# Substitutions in a minibinder against hypoxia-inducible factor-proline dioxygenase

The target was hypoxia-inducible factor-proline dioxygenase.

Target sequence: MVACYPGNGTGYVRHVDNPNGDGRCVTCIYYLNQDWDAKVSGGILRIFPEGKAQFADIEPKFDRLLFFWSDRRNPHEVQPAYSTRYAITVWYFDADERARAKNLRSRRTSSPLTVRAAESSDSFRTA

Starting binder sequence: EEELSDEELEEEAKEIIEEAEKEDPYSLILVFDIDYDKDRIILRISFPESGKRIEIELASAKSAIKLIIKIIELQIARR

The two are predicted to dock like this:
């Protein structure tokens, strides 16, 4: 995913990329911001590793690749940015978790026993 | 200045993973920076939680990218 974030003093609130088992296991972010000075432009990514009092600050520097686990281990936020910030985000998937997430979603959206018996025979409309 | 062979890339990646194992693997965060110094390529690998940094001189950006990908793959396999 390629993203461009306007530098209008907004950030991104603290979140987890995959809090509920959607299959994503690794977040990789590639930064494209030439000559970025966080003291002036902000936009620092702050990661709050689960169970630790310390946080990690990563500047969105040009030609930098960031790797972290996508689940609840790494809540993170983007501090307010005052220049346009460019990044490419790629996720790696765990095949088993992804398959389970698709199966659970399919089961949740399906009610074949109720719909099939009655409405199939009536779907030939008013004719 | 020679490109690393696939075997040399594998060995280098394993050495870096051994250093990563000394970090907390539960919340491991890795930062990769490529520095294009006139006559050489330097791959910098940072562990922001501990402040540890590893520098590796490589013949090309292609070798650096290959090494980064191998490191990521090995970490995923170990999760």
């Amino acid at each position: 995913m390629v993203a461009c974030y306007p530098g209008n003093g907004t950030g991104y609130v603290r979140h987890v990329d995959n809090p509920n088992g959607d299959g994503r296991c690794v977040t990789c972010i590639y930064y494209l911001n030439q000559d970025w000075d966080a003291k002036v432009s902000g936009g620092i990514l702050r990661i709050f590793p689960e169970g630790k009092a310390q946080f990690a600050d990563i500047e969105p520097k040009f030609d930098r690749l960031l790797f972290f686990w996508s689940d609840r281990r790494n809540p993170h936020e983007v501090q307010p940015a005052y220049s346009t910030r460019y990044a490419i985000t790629v996720w790696y998937f765990d095949a088993d978790e992804r398959a389970r997430a698709k199966n659970l979603r399919s089961r949740r959206t399906s009610s074949p026993l109720t719909v099939r018996a009655a409405e199939s025979s009536d779907s030939f409309r008013t004719a | 200045e020679e490109e690393l062979s696939d075997e040399e890339l594998e060995e280098e990646a394993k050495e870096i993973i051994e250093e990563a194992e000394k970090e907390d693997p539960y919340s491991l965060i890795l930062v990769f920076d490529i520095d294009y110094d006139k006559d050489r390529i330097i791959l910098r690998i940072s562990f922001p939680e501990s402040g540890k940094r590893i520098e590796i001189e490589l013949a090309s950006a292609k070798s650096a990218i290959k090494l980064i990908i191998k490191i990521i793959e090995l970490q995923i396999a170990r999760r």

All structures and changes in binding described here were predicted by computation, and none was measured.

## 1. Leu30 to Tyr and Ile34 to Met

The first variant changed Leu30 to Tyr and Ile34 to Met in the binder's first strand, and predicted binding was essentially unchanged. Like leucine, Tyr30 lay against target Phe67 and hydrogen-bonded to it backbone to backbone, while either residue at position 34 only grazed target Asp63. Contacts gained elsewhere, including binder Ile29 with target Phe68, brought no net benefit. The starting design remained the parent sequence, the best so far and the basis for the next variant.

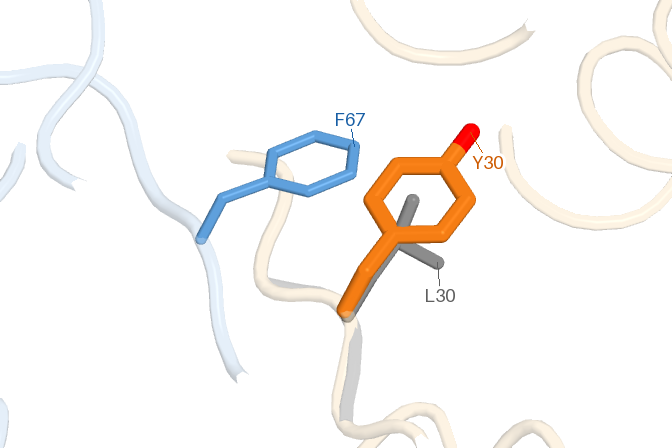
Binder Leu30 to Tyr beside target Phe67, with the old side chain in gray, the new one in orange and the target in blue. Throughout, dashed lines are the polar contacts of just the one model drawn; the text counts only contacts that most of the models share.

## 2. Phe32 to Gln

Changing Phe32 to Gln, in the same binder strand, weakened predicted binding. The backbone hydrogen bond to target Leu65 survived, but the side chain now rested on target Phe67 instead of Leu65. A polar amide was probably a poorer partner than a phenyl ring for this hydrophobic surface, and Phe32 was retained.

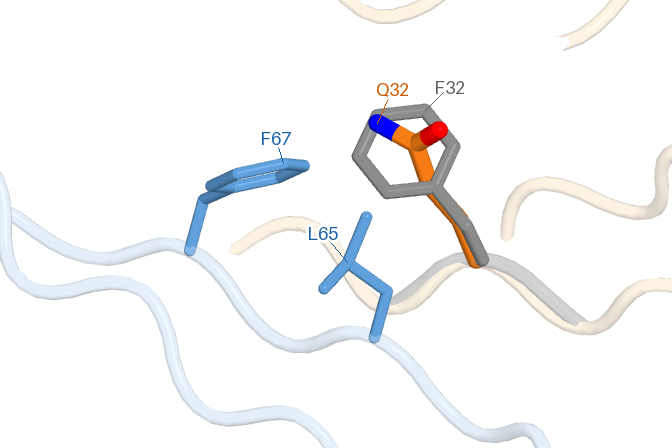
Binder Phe32 to Gln, with target Leu65 and Phe67.

## 3. Arg79 to Asn

Substitution of the binder's C-terminal Arg79 to Asn left predicted binding about the same and was not adopted. Arginine had contacted target Cys25, Trp69 and Asp94, forming a salt bridge with the last. Asparagine kept the Trp69 contact and hydrogen-bonded to target Arg73. The new bond may have offset the losses, or a salt bridge at the chain end may have contributed little.

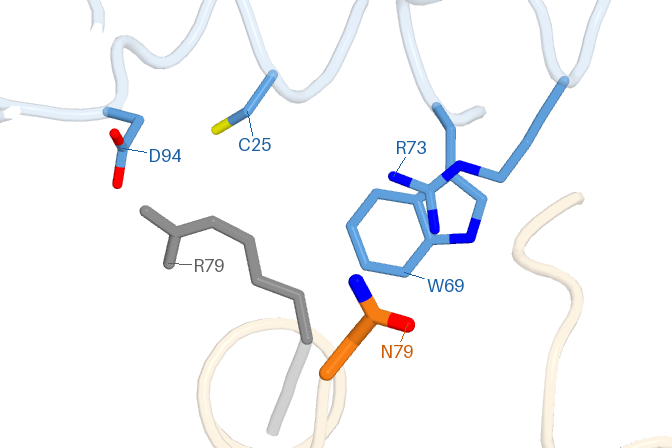
Binder Arg79 to Asn among target Cys25, Trp69, Arg73 and Asp94.

## 4. Leu28 to Gly

Predicted binding held steady when Leu28, in a binder loop, was changed to Gly. Both residues made only marginal contact with target Phe67, Phe68 and Trp69, suggesting that the leucine side chain did little at the interface. Binder Gln75 gained a contact with target Trp69. The parent sequence stayed as it was.

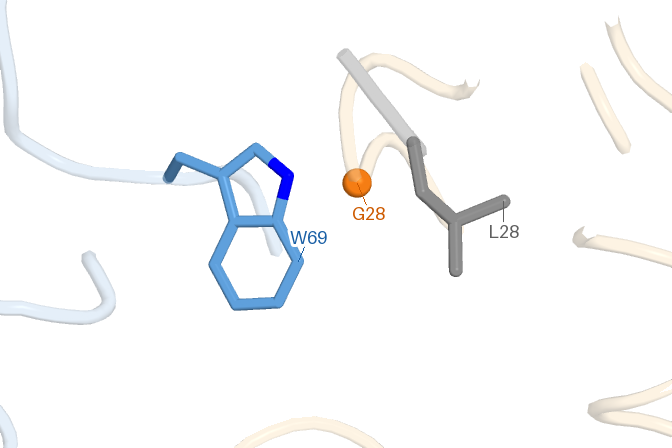
Binder Leu28 to Gly near target Trp69.

## 5. Ile29 to Leu

The neighbouring loop substitution, Ile29 to Leu, made no appreciable difference to predicted binding. Either isomer rested against target Ile47, so this hydrophobic contact appeared tolerant of altered branching. Binder Ile72 lost contact with target Tyr92 at no evident cost, and the parent sequence kept Ile29.

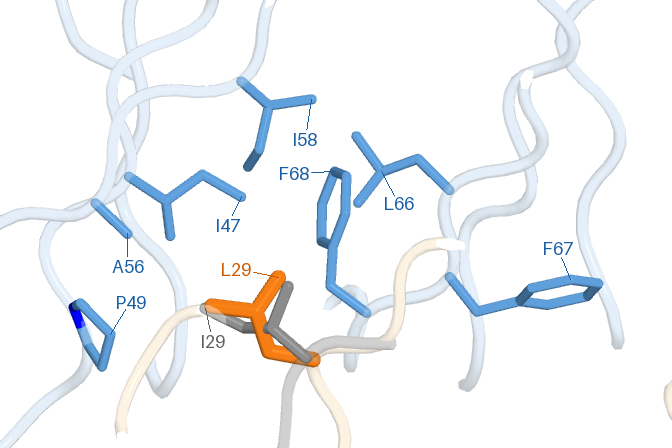
Binder Ile29 to Leu, with target residues including Ile47, Ile58 and Phe68.

## 6. Phe32 to Trp

With binder Phe32 changed to Trp, predicted binding was far weaker, and the variant was set aside. Tryptophan preserved the backbone bond and side-chain contact with target Leu65 and also reached target Phe67. Further contacts appeared, including a backbone hydrogen bond between binder Ile34 and target Asp63. These gains did not explain the result, although the larger indole may have been difficult to accommodate.

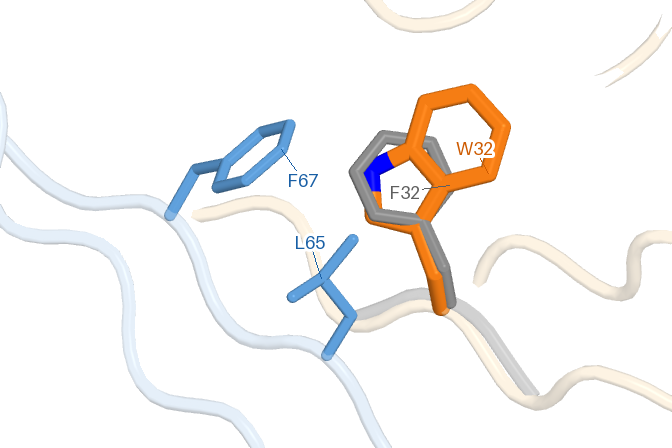
Binder Phe32 to Trp beside target Leu65 and Phe67.

## 7. Leu28 to Gly and Glu49 to Ile

Combining two binder loop substitutions, Leu28 to Gly and Glu49 to Ile, gave stronger predicted binding. Glu49 had touched target Pro49 and formed a salt bridge with target Lys52, whereas Ile49 lay across target Pro49, Phe55 and Ala56. Binder Asp24 also lost its salt bridge to Lys52, while binder Ser27 gained hydrogen bonding to target Asn74.

Gly28 remained peripheral and had been neutral alone, so the gain most likely came from Ile49, whose nonpolar contacts may have outweighed the lost charge pairing. Both substitutions entered the parent sequence.

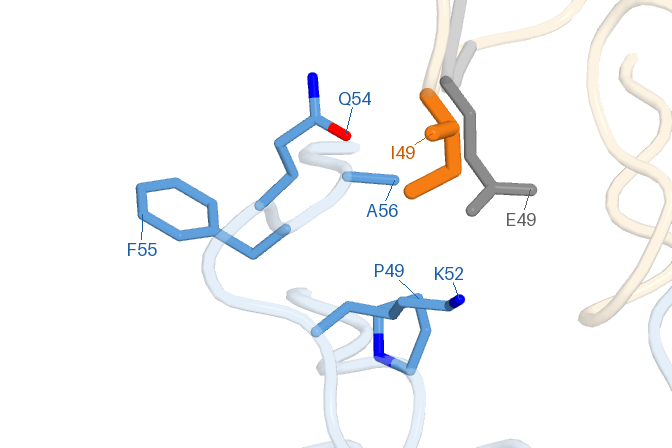
Binder Glu49 to Ile, with target Pro49, Lys52, Gln54, Phe55 and Ala56.

## 8. Asp33 to His

Predicted binding became far weaker on changing Asp33 to His in the binder's first strand. The salt bridge to target Arg64 gave way to a contact with target Asp63, and binder Leu30 and Gln75 lost their packing against target Phe67. Histidine cannot offer arginine a negative charge, which probably accounted for part of the decline. Asp33 was kept.

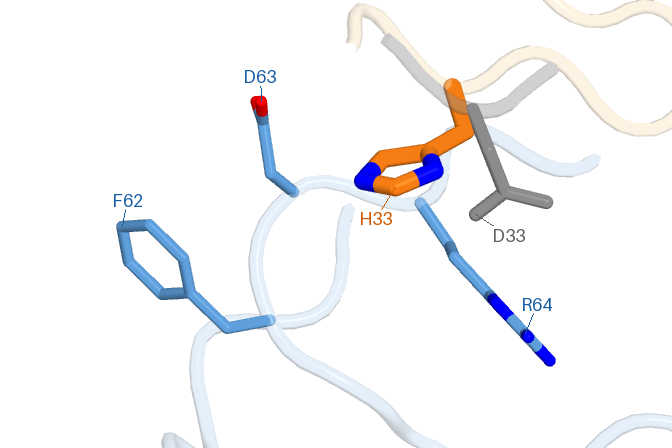
Binder Asp33 to His near target Phe62, Asp63 and Arg64.

## 9. Tyr36 to Ala

Further along that strand, shortening Tyr36 to Ala left predicted binding much as before. Tyrosine had only brushed target Asp63, and alanine made no persistent contact with the target. The ring thus seemed dispensable for the interface, but its removal was not carried forward.

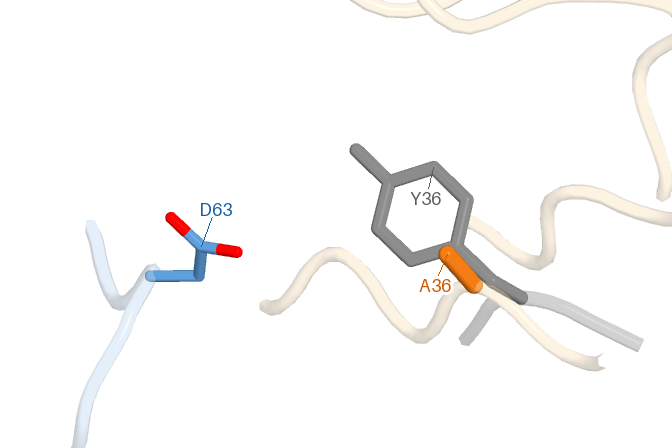
Binder Tyr36 to Ala, with target Asp63.

## 10. Phe32 to Ala

Truncating binder Phe32 to Ala produced weaker predicted binding, and the parent sequence was retained. Alanine kept the backbone hydrogen bond to target Leu65 but no longer covered its side chain, and binder Gln75 and Ile76 lost contact with target Phe67. Together with the glutamine and tryptophan variants, this suggested that the site preferred a hydrophobic group of about phenylalanine's size.

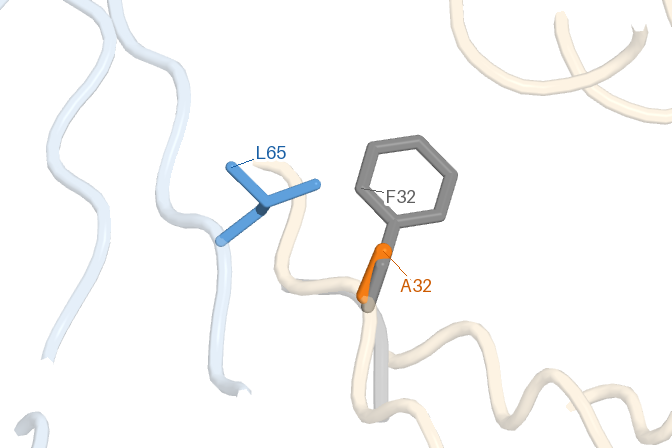
Binder Phe32 to Ala beside target Leu65.

## 11. Ile29 to Thr and Ile49 to Gly

A variant carrying binder Ile29 to Thr and Ile49 to Gly had much weaker predicted binding and was discarded. Thr29 touched target Phe68 in place of Ile47, and Gly49 gave up the contacts with target Pro49, Phe55 and Ala56. Loss of hydrophobic coverage was a plausible cause, but neither substitution was tested alone, so their shares could not be separated.

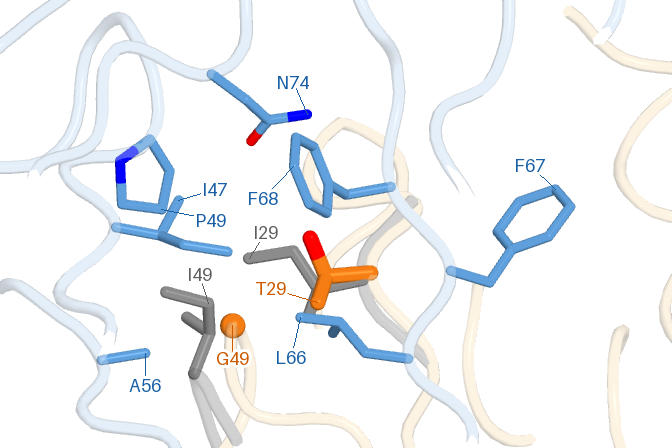
Binder Ile29 to Thr and Ile49 to Gly, with target residues including Ile47, Pro49, Ala56 and Phe68.

## 12. Ile72 to Leu

In the binder's second helix, changing Ile72 to Leu strengthened predicted binding. In the parent sequence Ile72 contacted target Phe67, whereas Leu72 reached both Phe67 and Tyr92. Binder Phe32 also met Phe67, and binder Tyr26 gained a contact with target Pro49 and a hydrogen bond to the backbone of target Glu50. Some contacts lapsed, including binder Ile76 with target Val26. Leucine branches further from the backbone and generally suits helices better, so it may have seated this helix more comfortably on the aromatic surface. This variant became the parent sequence.

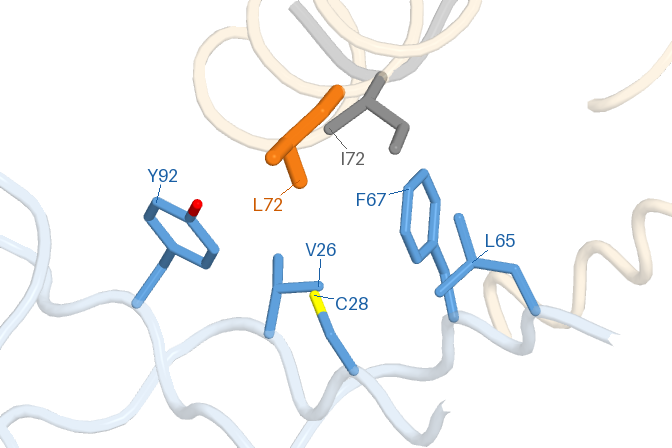
Binder Ile72 to Leu among target Val26, Cys28, Leu65, Phe67 and Tyr92.

## 13. Leu30 to Tyr and Phe32 to Gln

Predicted binding was weaker for the strand pair Leu30 to Tyr and Phe32 to Gln, and neither was adopted. Both binder positions kept their backbone bonds and their contact with target Phe67, but Gln32 lost the packing against target Leu65. Binder Tyr26 also lost interactions with target Pro49, Glu50 and Lys52. The result agreed with the earlier glutamine variant, although either substitution could have contributed.

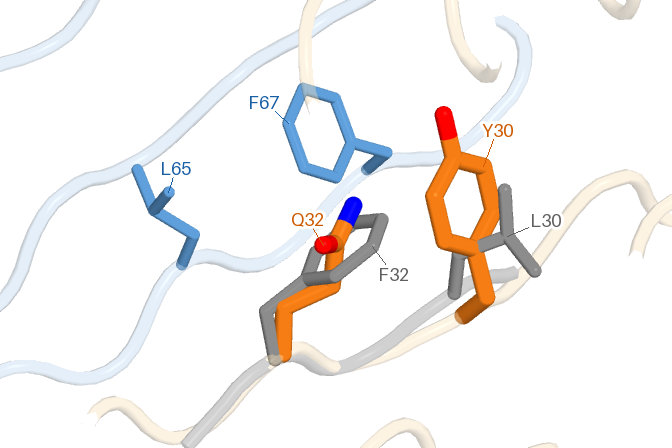
Binder Leu30 to Tyr and Phe32 to Gln, with target Leu65 and Phe67.

## 14. Leu30 to Phe

Enlarging binder Leu30 to Phe led to weaker predicted binding. Its backbone bond and side-chain contact with target Phe67 persisted, so the local contacts offered no explanation. Elsewhere, binder Tyr26 lost the same interactions as in the preceding variant, while binder Pro48 met target Ala56 and Ile58. The ring may have shifted how the binder loops lay on the target. Leu30 stayed in the parent sequence.

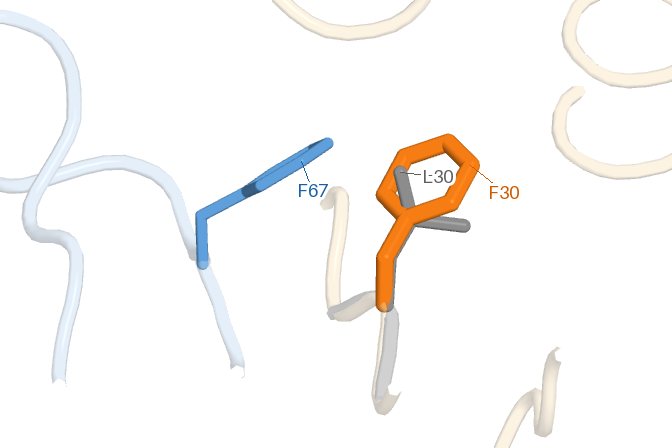
Binder Leu30 to Phe beside target Phe67.

## 15. Leu30 to Tyr

On its own, binder Leu30 to Tyr weakened predicted binding and was not kept. Tyrosine held the backbone bond to target Phe67 but lost the side-chain contact, and binder Tyr26 again lost interactions with target Pro49, Glu50 and Lys52. The first variant had tolerated Tyr30, but alongside Met34 and before the changes at positions 28, 49 and 72. The cost of an aromatic ring here therefore seemed to depend on the surrounding sequence.

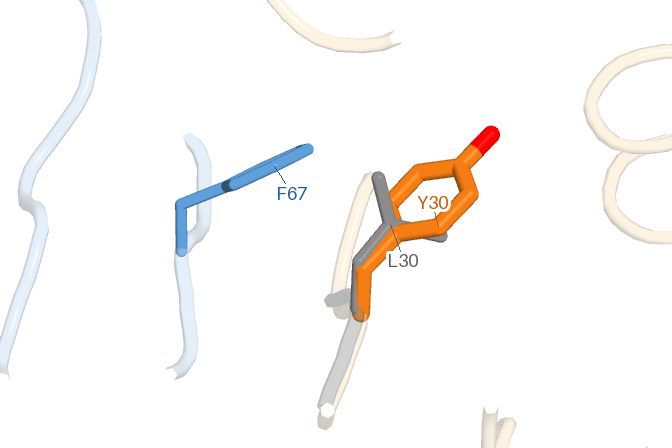
Binder Leu30 to Tyr, with target Phe67.

## 16. Ser27 to Thr

No clear change in predicted binding followed from Ser27 to Thr. Either residue in this binder loop touched target Pro49 and used its backbone to hydrogen-bond with target Trp69 and Asn74. Reliance on main-chain bonds probably explained why the extra methyl group mattered little. The parent sequence kept serine.

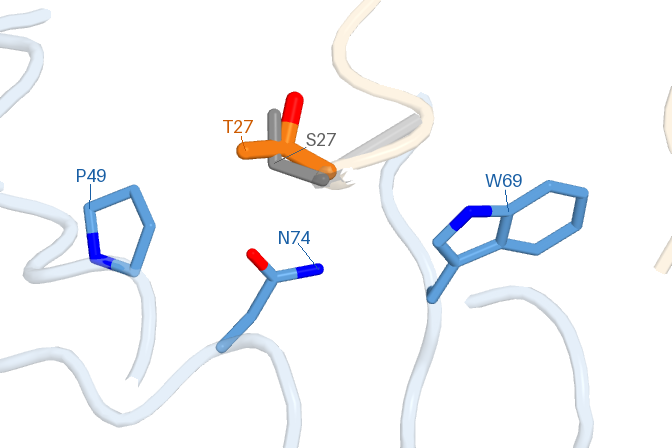
Binder Ser27 to Thr near target Pro49, Trp69 and Asn74.

## 17. Asp33 to Glu

Lengthening binder Asp33 to Glu made predicted binding weaker, so aspartate was retained. Glutamate preserved the salt bridge with target Arg64 and also lay against that residue, leaving no lost contact to explain the outcome. The longer, more flexible side chain may have formed the pair with poorer geometry or at a greater entropic cost.

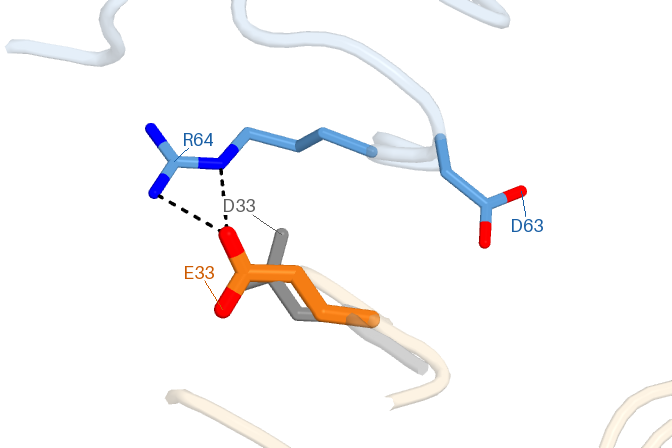
Binder Asp33 to Glu, with target Asp63 and Arg64.

## The resulting design and the target's preferences

The best design was variant 12, which carried Leu28 to Gly, Glu49 to Ile and Ile72 to Leu. Its predicted binding was far stronger than that of the starting design, and its interface was modelled with confidence.

Final binder sequence: EEELSDEELEEEAKEIIEEAEKEDPYSGILVFDIDYDKDRIILRISFPISGKRIEIELASAKSAIKLIIKILELQIARR

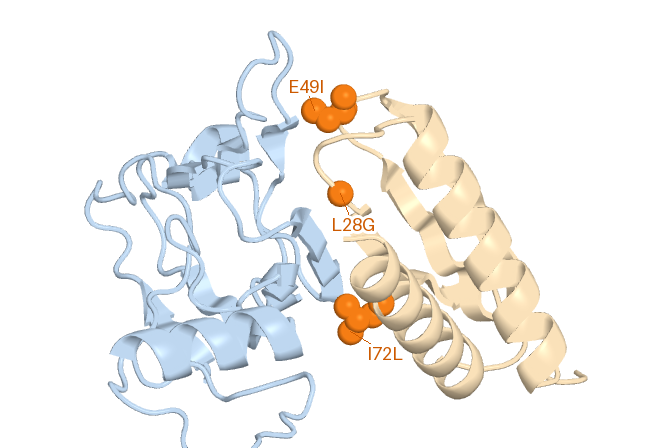
The whole final complex, with the target in pale blue, the binder in pale orange and the side chains that differ from the start as orange spheres.

The predictions favored a binder strand paired with the target's, with backbone hydrogen bonds joining binder positions 30 and 32 to target Phe67 and Leu65. Those bonds persisted in poorer variants, so side-chain fit evidently mattered too. The preferred binder residues were leucine at 30, phenylalanine at 32 and a short acidic aspartate at 33, facing target Arg64.

Around this strand, the predictions favored aliphatic side chains: isoleucine or leucine at binder position 29 against target Ile47, isoleucine at 49 against target Pro49 and Phe55, and leucine at 72 against target Phe67 and Tyr92. Binder Tyr26, Val31, Ile68 and Ile76 also lined the interface but were never varied, while positions 27, 28, 36 and 79 tolerated the substitutions tried.

In the binder, the predictions argued against a polar, very small or oversized residue at 32, histidine or glutamate at 33, aromatic rings at 30 in the final background, and removing the hydrophobic side chains at 29 and 49 together.